The target was an NAD-binding protein from Actinomycetes, possibly a single domain of it, with the sequence: MDAATGKLLANLALGVTLQGLVEALRLGRANGLDAAAVLGLLEGTGLGAIAGMKGPSITDGTFGDTQFSADLLAKDARLMLRSTPDPLPAVTALLQSLTEAQRAGAGDDDIAVVTRPELG

Its site comprised a helical stretch from Ala3 to Thr17, a second helical patch around Ala49, Met53 and Lys54, and loop residues including Gln67 and Phe68. The binder was a 118-residue nanobody, numbered sequentially here, which began as: QVQLQESGGGLVQAGGSLRLSCAASGYTSRFYQEGWYRQAPGKEREFVAAIVYGIFAFYADSVKGRFTISRDNAKNTVYLQMNSLKPEDTAVYYCAASKTGGDDYDYWGQGTQVTVSS

Modelled complex:
């Protein structure tokens, strides 16, 4: 496996689980759970890693200490979609969330910024 | 400014092991990705291993199962554990890092020589 393919798959895994976290936060809010409660419930699940990684930014509401920007992951999401003729529905949903962050002027913020609409 | 310094290279017999280290200075946040590349005389530099977000490791086919990349966040250091070394692994090994998810690595070390004798 070459470096470019490995990186793209790693970013798919990161991005798809991040989109799952967005939707978990949304579902939790609709059912009376705040972000800290949702993050705690996700510990030990398939979303535990992304919840742990981005949890501090989410609970603090701060996204300017960028590790991987919304702009760059959006670029990779578009590359993922171009890399196969088959649909990638989870990547499409992720790209929608990233594009909304970009339209809000948050393209240079960390990818965790896609959770901000769910935090009230 | 960010600097990467490799260490741990040397001469080793075939079948032996070495551990390369890449210490980063001038940057205290976690890099988006870190990797190892190697270049043998007369050959192009080739990918060896990378780790993304300190979590997702991947390897060139020629080293898979023999080499392991890992990261020590407290020391801001990346390692390449090289086992079952072969003469074909002889090369200068470079570490590389990027702060962001761009296509190119932003920083490169000076390189460390690994020589595997028969």
């Amino acid at each position: 496996m070459d470096a470019a393919t490995g990186k793209l798959l790693a970013n798919l895994a990161l991005g798809v689980t991040l989109q799952g976290l967005v939707e978990a936060l949304r579902l939790g809010r609709a059912n009376g759970l705040d972000a800290a409660a949702v993050l705690g419930l996700l510990e030990g699940t398939g979303l535990g890693a992304i919840a742990g990684m981005k949890g501090p930014s989410i609970t603090d509401g701060t996204f300017g200490d960028t590790q991987f920007s919304a702009d760059l992951l959006a670029k990779d999401a578009r590359l993922m979609l171009r890399s196969t003729p088959d649909p990638l529905p989870a990547v499409t949903a992720l790209l929608q969330s990233l594009t909304e962050a970009q339209r809000a002027g948050a393209g240079d913020d960390d990818i965790a910024v896609v959770t901000r609409p769910e935090l009230g | 400014q960010v600097q990467l310094q490799e260490s741990g290279g040397g001469l080793v017999q075939a079948g032996g092991s070495l551990r390369l280290s890449c210490a980063a200075s001038g940057y205290t946040s976690r890099f988006y990705q870190e990797g190892w590349y190697r270049q043998a005389p007369g050959k192009e530099r080739e990918f060896v291993a990378a780790i993304v977000y300190g979590i997702f490791a991947f390897y060139a086919d020629s080293v898979k199962g023999r080499f392991t990349i890992s990261r020590d966040n407290a020391k801001n250091t990346v390692y390449l554990q090289m086992n079952s070394l072969k003469p074909e692994d002889t090369a200068v090994y470079y570490c590389a890092a990027s702060k962001t998810g761009g296509d190119d690595y932003d920083y490169w070390g000076q390189g460390t020589q690994v020589t595997v004798s028969s």

All structures and binding changes were computed from modelled interfaces, not measured. Each trial modified the best design so far, termed the reference, and was compared with it.

The first trial changed Phe58 to Tyr in CDR2 of the starting design, which had no reliable placement on the target. Predicted affinity rose, and the variant became the reference. Tyr58 lay against the target's Ala3, Gly6, Lys7 and Ala10. Such small helical residues leave room for a flat ring, although no hydrogen bond appeared to explain the benefit of the hydroxyl.

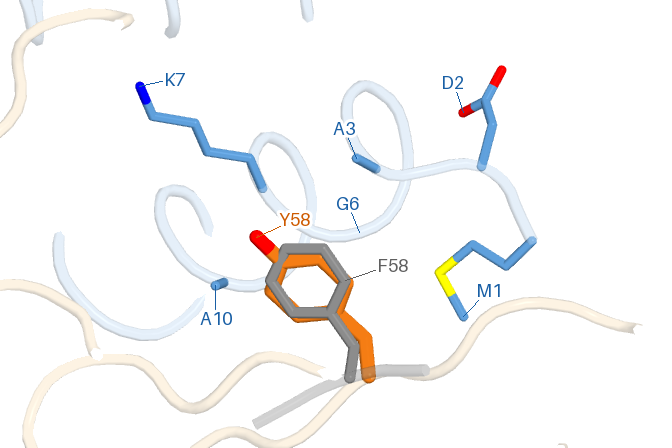
Phe58 to Tyr near the target's Ala3, Gly6, Lys7 and Ala10, with the old side chain gray, the new one orange and target residues blue. In every panel, a dashed line is a polar contact in that particular model; the text follows the consensus of the predictions, so the two can differ.

Trial 2 changed Tyr58 to Thr, replacing the ring on that helix. The computed verdict was greatly reduced binding. The complex became uncertain, probably because threonine keeps a hydroxyl but cannot cover the same surface.

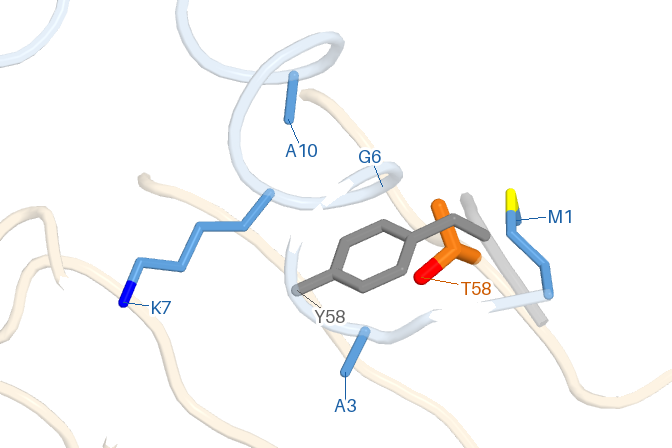
Tyr58 to Thr near the target's Ala3, Gly6, Lys7 and Ala10.

Trial 3 combined Arg30 to Lys in CDR1 with Val52 to Ile in CDR2. Arg30 had touched the target's Met53 and made a backbone hydrogen bond to Gln67, while Val52 rested on Ala10. In the model, this binder appeared to bind more tightly, and both substitutions were carried forward. Lys30 kept the bond but not the Met53 contact, Ile52 stayed on Ala10, and the binder's Tyr53 lost a hydrogen bond to the target's Lys54. Isoleucine may have filled its space better, but neither substitution could be credited alone.

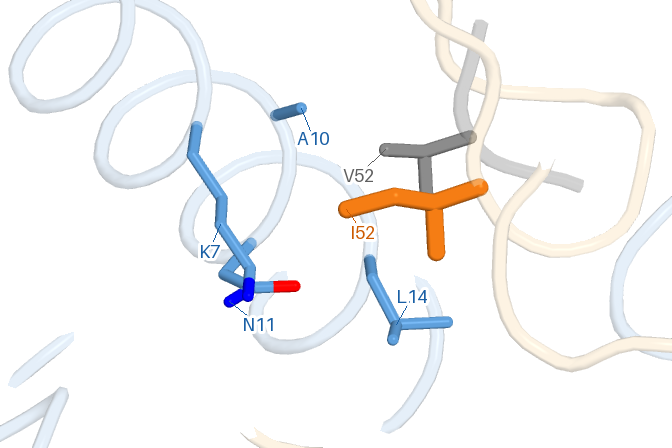
Val52 to Ile near the target's Lys7, Ala10, Asn11 and Leu14.

Trial 4 changed Phe31 to Asp, at a CDR1 position that only grazed the target's Gln67. Predicted affinity sank far below the reference, and no dependable binding arrangement remained. So slight a contact did not explain the loss; the ring may have supported the loop's own shape.

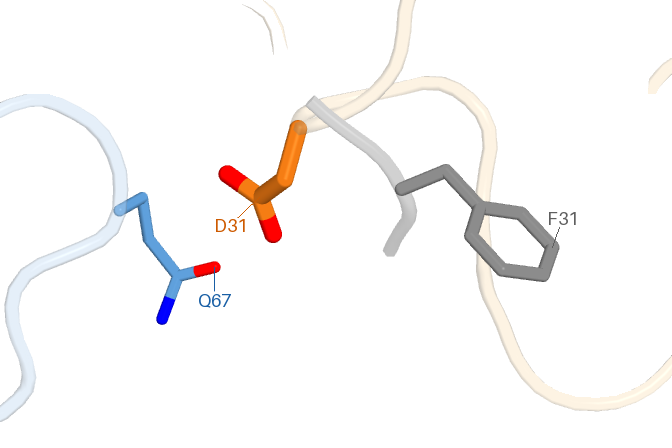
Phe31 to Asp beside the target's Gln67.

Trial 5 changed Ile52 to Leu, at the contact with the target's Ala10. The interaction was predicted to be disfavoured. Leu52 reached Asn11 as well as Ala10, so touching more residues was no guarantee of improvement. Moving the side-chain branch outward may have spoiled the fit.

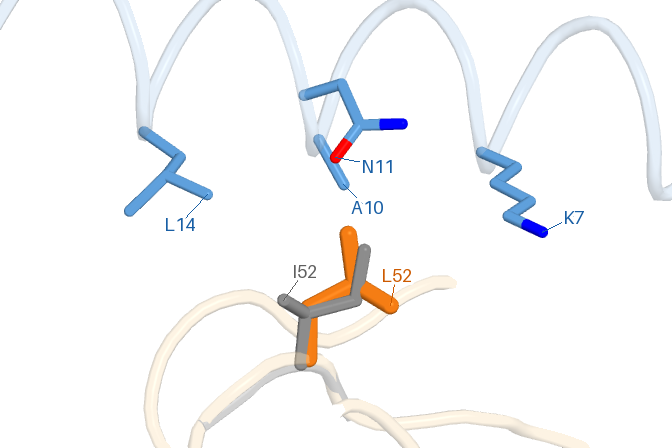
Ile52 to Leu near the target's Ala10 and Asn11.

Trial 6 changed Tyr32 to Asp in CDR1. The tyrosine had nestled against the target's Lys7 and Phe68 and hydrogen-bonded to Asn11. Computed affinity fell steeply, and the binder could not be placed reliably. Aspartate might in principle pair with Lys7, but it presumably lacked the reach and surface to link helix and loop.

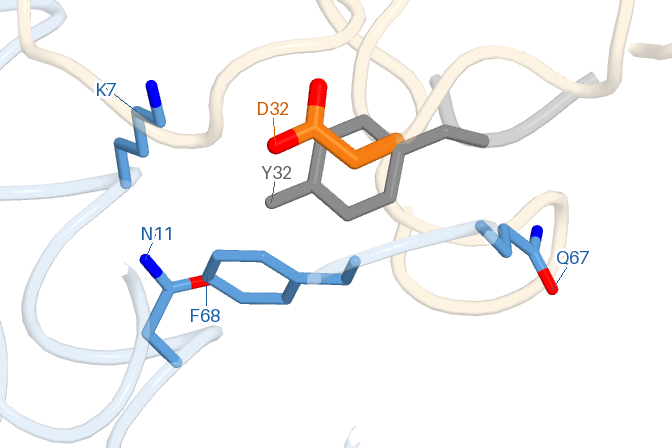
Tyr32 to Asp near the target's Lys7, Asn11 and Phe68.

Trial 7 changed Gly101 to Leu in CDR3, where the glycine shared a main-chain hydrogen bond with the target's Gln67. The predicted verdict was much weaker binding. With the complex now ill defined, the likely reason was that leucine crowded this close approach or resisted a backbone conformation open to glycine.

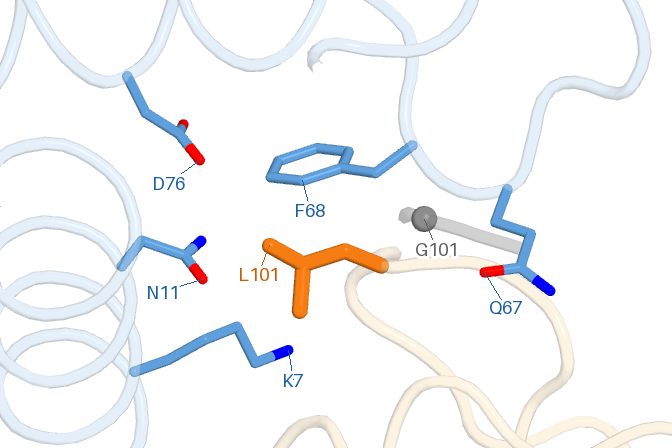
Gly101 to Leu near the target's Lys7, Asn11, Gln67 and Phe68.

Trial 8 changed Phe31 to Ser, again at the glancing contact with the target's Gln67. The modelled binder appeared to hold far less tightly, and its position became unclear. Since neutral serine fared like aspartate, loss of the large hydrophobic ring was a better explanation than added charge.

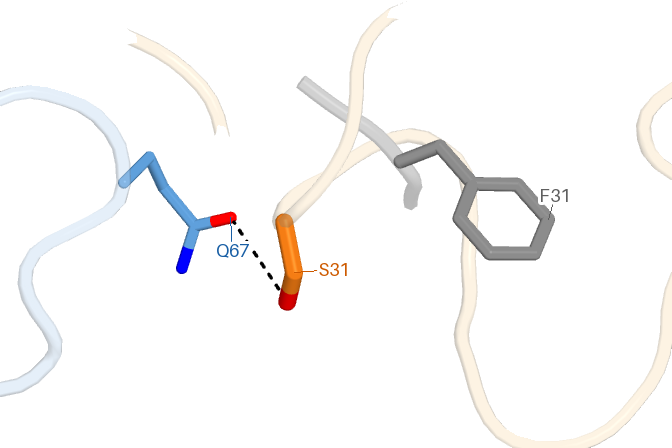
Phe31 to Ser beside the target's Gln67.

Trial 9 changed Tyr32 to Lys, replacing the residue that joined the target's Lys7, Asn11 and Phe68. Expected affinity dropped well below the reference, with no convincing docking. Repulsion from Lys7 may have contributed, but both charges had now fared badly here, which pointed to the missing tyrosine itself.

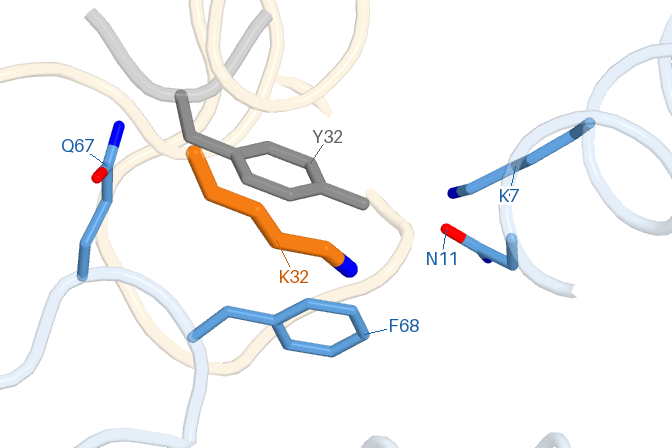
Tyr32 to Lys near the target's Lys7, Asn11 and Phe68.

Trial 10 paired Gln33 to Trp in CDR1 with Tyr53 to Met in CDR2. Gln33 had brushed the target's Lys7, and Tyr53 had leaned on its Leu14, Met53 and Gln67. Binding was computed to be disfavoured, and the interface was not reliably defined. Tryptophan may have been too bulky or methionine too flexible, but their effects could not be separated.

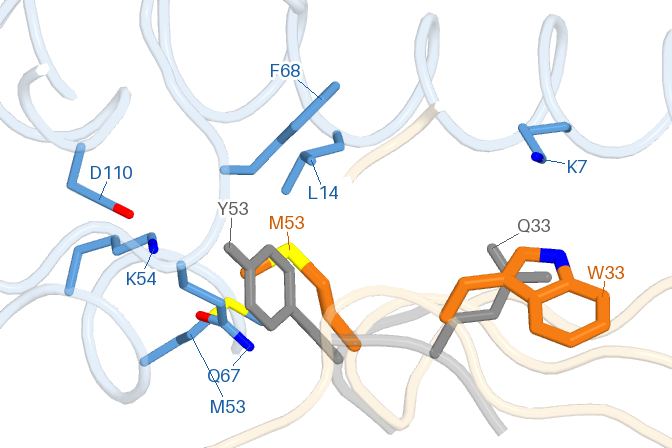
Gln33 to Trp and Tyr53 to Met near the target's Lys7, Leu14, Met53 and Gln67.

Trial 11 made two CDR2 substitutions, Tyr53 to Asp and Phe56 to Leu. The tyrosine had contacted the target's Leu14, Met53 and Gln67, and the phenylalanine had covered Ala10, Ala13 and Leu14. Predicted affinity went sharply down, leaving no credible placement. A charge beside this nonpolar patch and reduced coverage of the helix were both plausible causes.

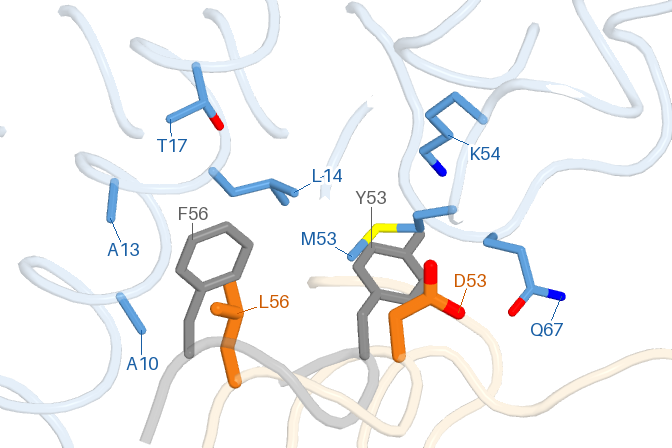
Tyr53 to Asp and Phe56 to Leu near the target's Ala10, Ala13, Leu14 and Met53.

Trial 12 changed Ile52 to Gln over the target's Ala10. The model's verdict was reduced binding, and the arrangement of the partners became doubtful. An alanine methyl group offers an amide no hydrogen-bonding partner, so a polar side chain was probably ill suited here.

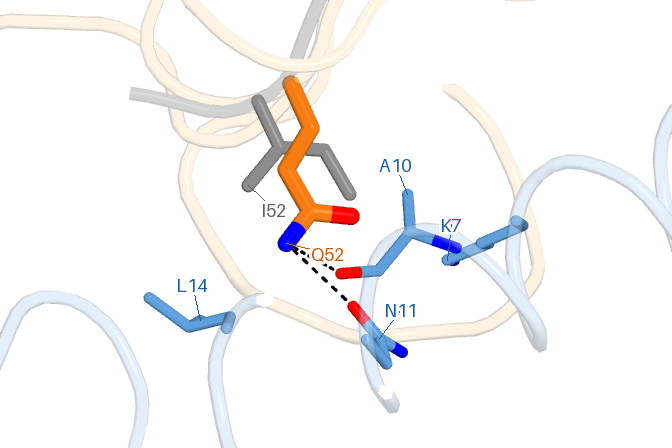
Ile52 to Gln near the target's Lys7, Ala10, Asn11 and Leu14.

Trial 13 changed Lys99 to Tyr, at a CDR3 position in marginal contact with the target's Gln67. By prediction, the binder held less tightly. Tyr99 remained just as peripheral, so the contacts did not account for the decline.

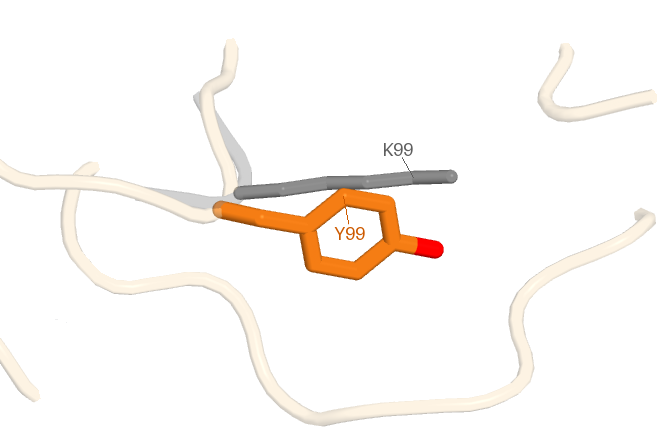
Lys99 to Tyr, with no target residue close enough to be drawn.

Trial 14 changed Ile55 to Phe in CDR2, where isoleucine had met the target's Ala49 and Met53. Modelled affinity fell below the reference. Phe55 touched the same two residues, suggesting that a rigid ring added bulk without fitting as well as the branched chain.

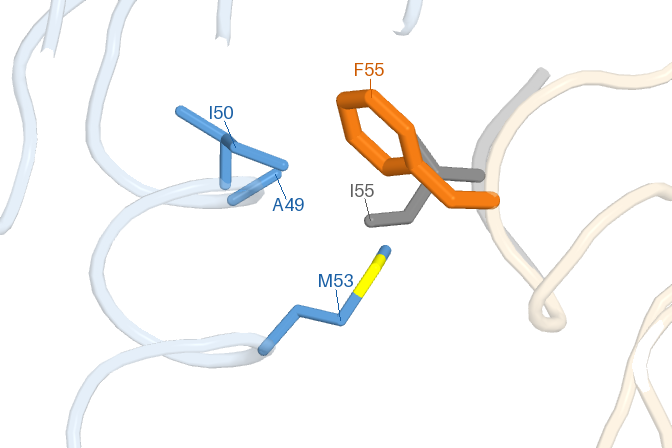
Ile55 to Phe near the target's Ala49, Ile50 and Met53.

Trial 15 combined Ile52 to Val with Asp103 to Ile in CDR3. Ile52 had rested on the target's Ala10, and Asp103 had formed a salt bridge with Lys7. The interaction was predicted to be strongly disfavoured, and no trustworthy complex emerged. Valine had been accommodated in an earlier reference, making the lost charge pair the likelier cause, though it was not tested alone.

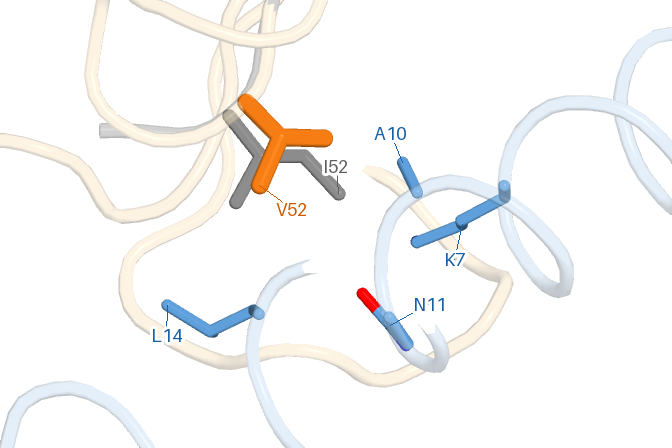
Ile52 to Val near the target's Lys7, Ala10, Asn11 and Leu14.

Trial 16 paired Ile52 to Met, at the contact with the target's Ala10, with Thr100 to Val, a CDR3 residue that skimmed Gln67. Computed affinity was about level, and the reference was retained. Met52 reached Lys7 as well as Ala10, and Val100 settled against Gln67. However, the binder's Ile55 left the target's Ala49 and Met53, and Phe56 left Leu14, so gains and losses may have cancelled.

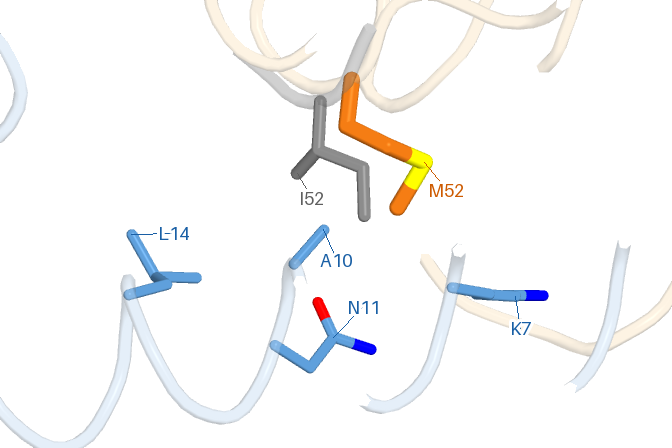
Ile52 to Met near the target's Lys7 and Ala10.

Trial 17 changed Tyr32 to Ile, at the junction of the target's Lys7, Asn11 and Phe68. The predicted verdict was reduced binding, with the binder's position unresolved. The penalty was smaller than for either charged residue, suggesting that hydrophobic character replaced part of tyrosine's role, but not its ring or hydrogen bond.

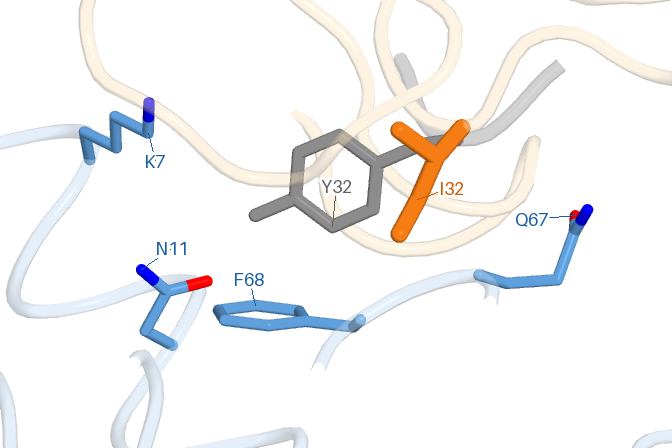
Tyr32 to Ile near the target's Lys7, Asn11 and Phe68.

Trial 18 changed Tyr53 to Ile, where the ring had lain against the target's Leu14, Met53 and Gln67. In the model, the binder appeared to bind much more tightly, and it became the reference. Ile53 kept Leu14 and Gln67 but gave up the methionine. Meanwhile, the binder's Lys30 came to rest against Gln67 and Phe31 gained a backbone hydrogen bond to it, while those from Lys30 and Gly101 disappeared. The compact side chain may have let the loops reseat around Gln67.

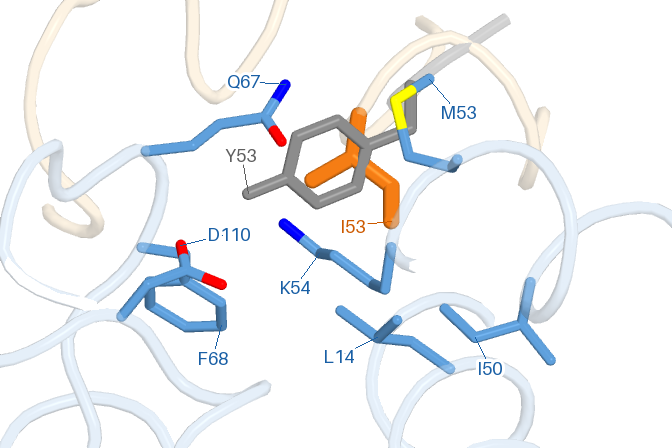
Tyr53 to Ile near the target's Leu14, Met53 and Gln67.

Trial 19 changed Tyr58 to Pro, removing the ring from the target's Ala3, Gly6, Lys7 and Ala10. Predicted affinity sank far below the reference, and the docking became unreliable. Like threonine, proline could not supply that broad surface, and it may also have distorted the binder's backbone.

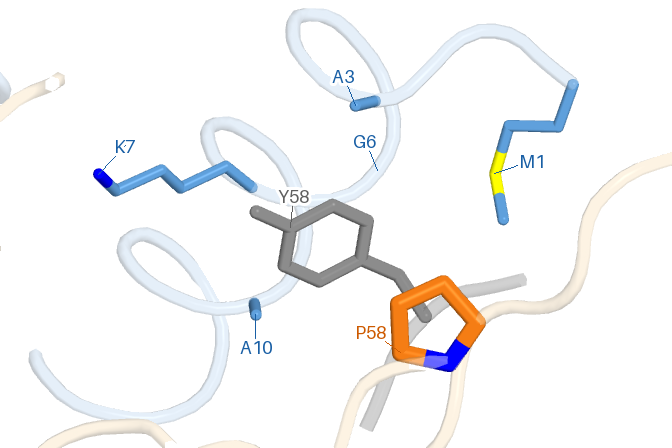
Tyr58 to Pro near the target's Ala3, Gly6, Lys7 and Ala10.

The best design overall came from trial 18 and carried Arg30 to Lys, Val52 to Ile, Tyr53 to Ile and Phe58 to Tyr. It was predicted to bind far better than the start, although its interface was modelled with only moderate confidence. Its sequence was: QVQLQESGGGLVQAGGSLRLSCAASGYTSKFYQEGWYRQAPGKEREFVAAIIIGIFAYYADSVKGRFTISRDNAKNTVYLQMNSLKPEDTAVYYCAASKTGGDDYDYWGQGTQVTVSS

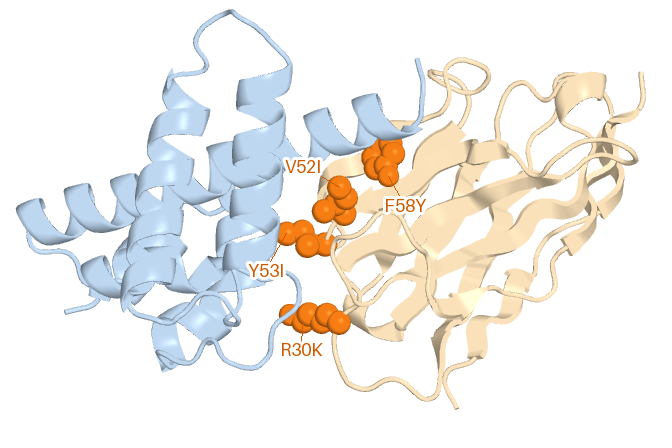
The final complex, with the target pale blue, the binder pale orange and side chains that differ from the start as orange spheres.

Taken together, the predictions favoured a closely fitted, largely hydrophobic CDR2. Tyr58 and Phe56 covered the target's helix from Ala3 to Leu14, and the branched side chains of Ile52, Ile53 and Ile55 met Ala10, Leu14 and the Ala49 and Met53 patch, respectively. Around this surface, the predictions favoured the binder's Tyr32 linking the target's Lys7, Asn11 and Phe68, with Lys30 and Phe31 beside Gln67. In CDR3, the target's Lys7 was held by the backbones of Gly101 and Gly102 and the acidic Asp103. At the edge, framework residues Phe47 and Asp61 contacted the target's Ala3 and Met1.

The predictions argued against removing the rings at binder positions 31, 32 and 58, placing leucine or a polar amide at 52, adding bulk at 55 or 101, and putting tyrosine at 99. Less certainly, because the evidence came from paired substitutions, they also favoured keeping the negative charge at 103 and avoiding one at 53.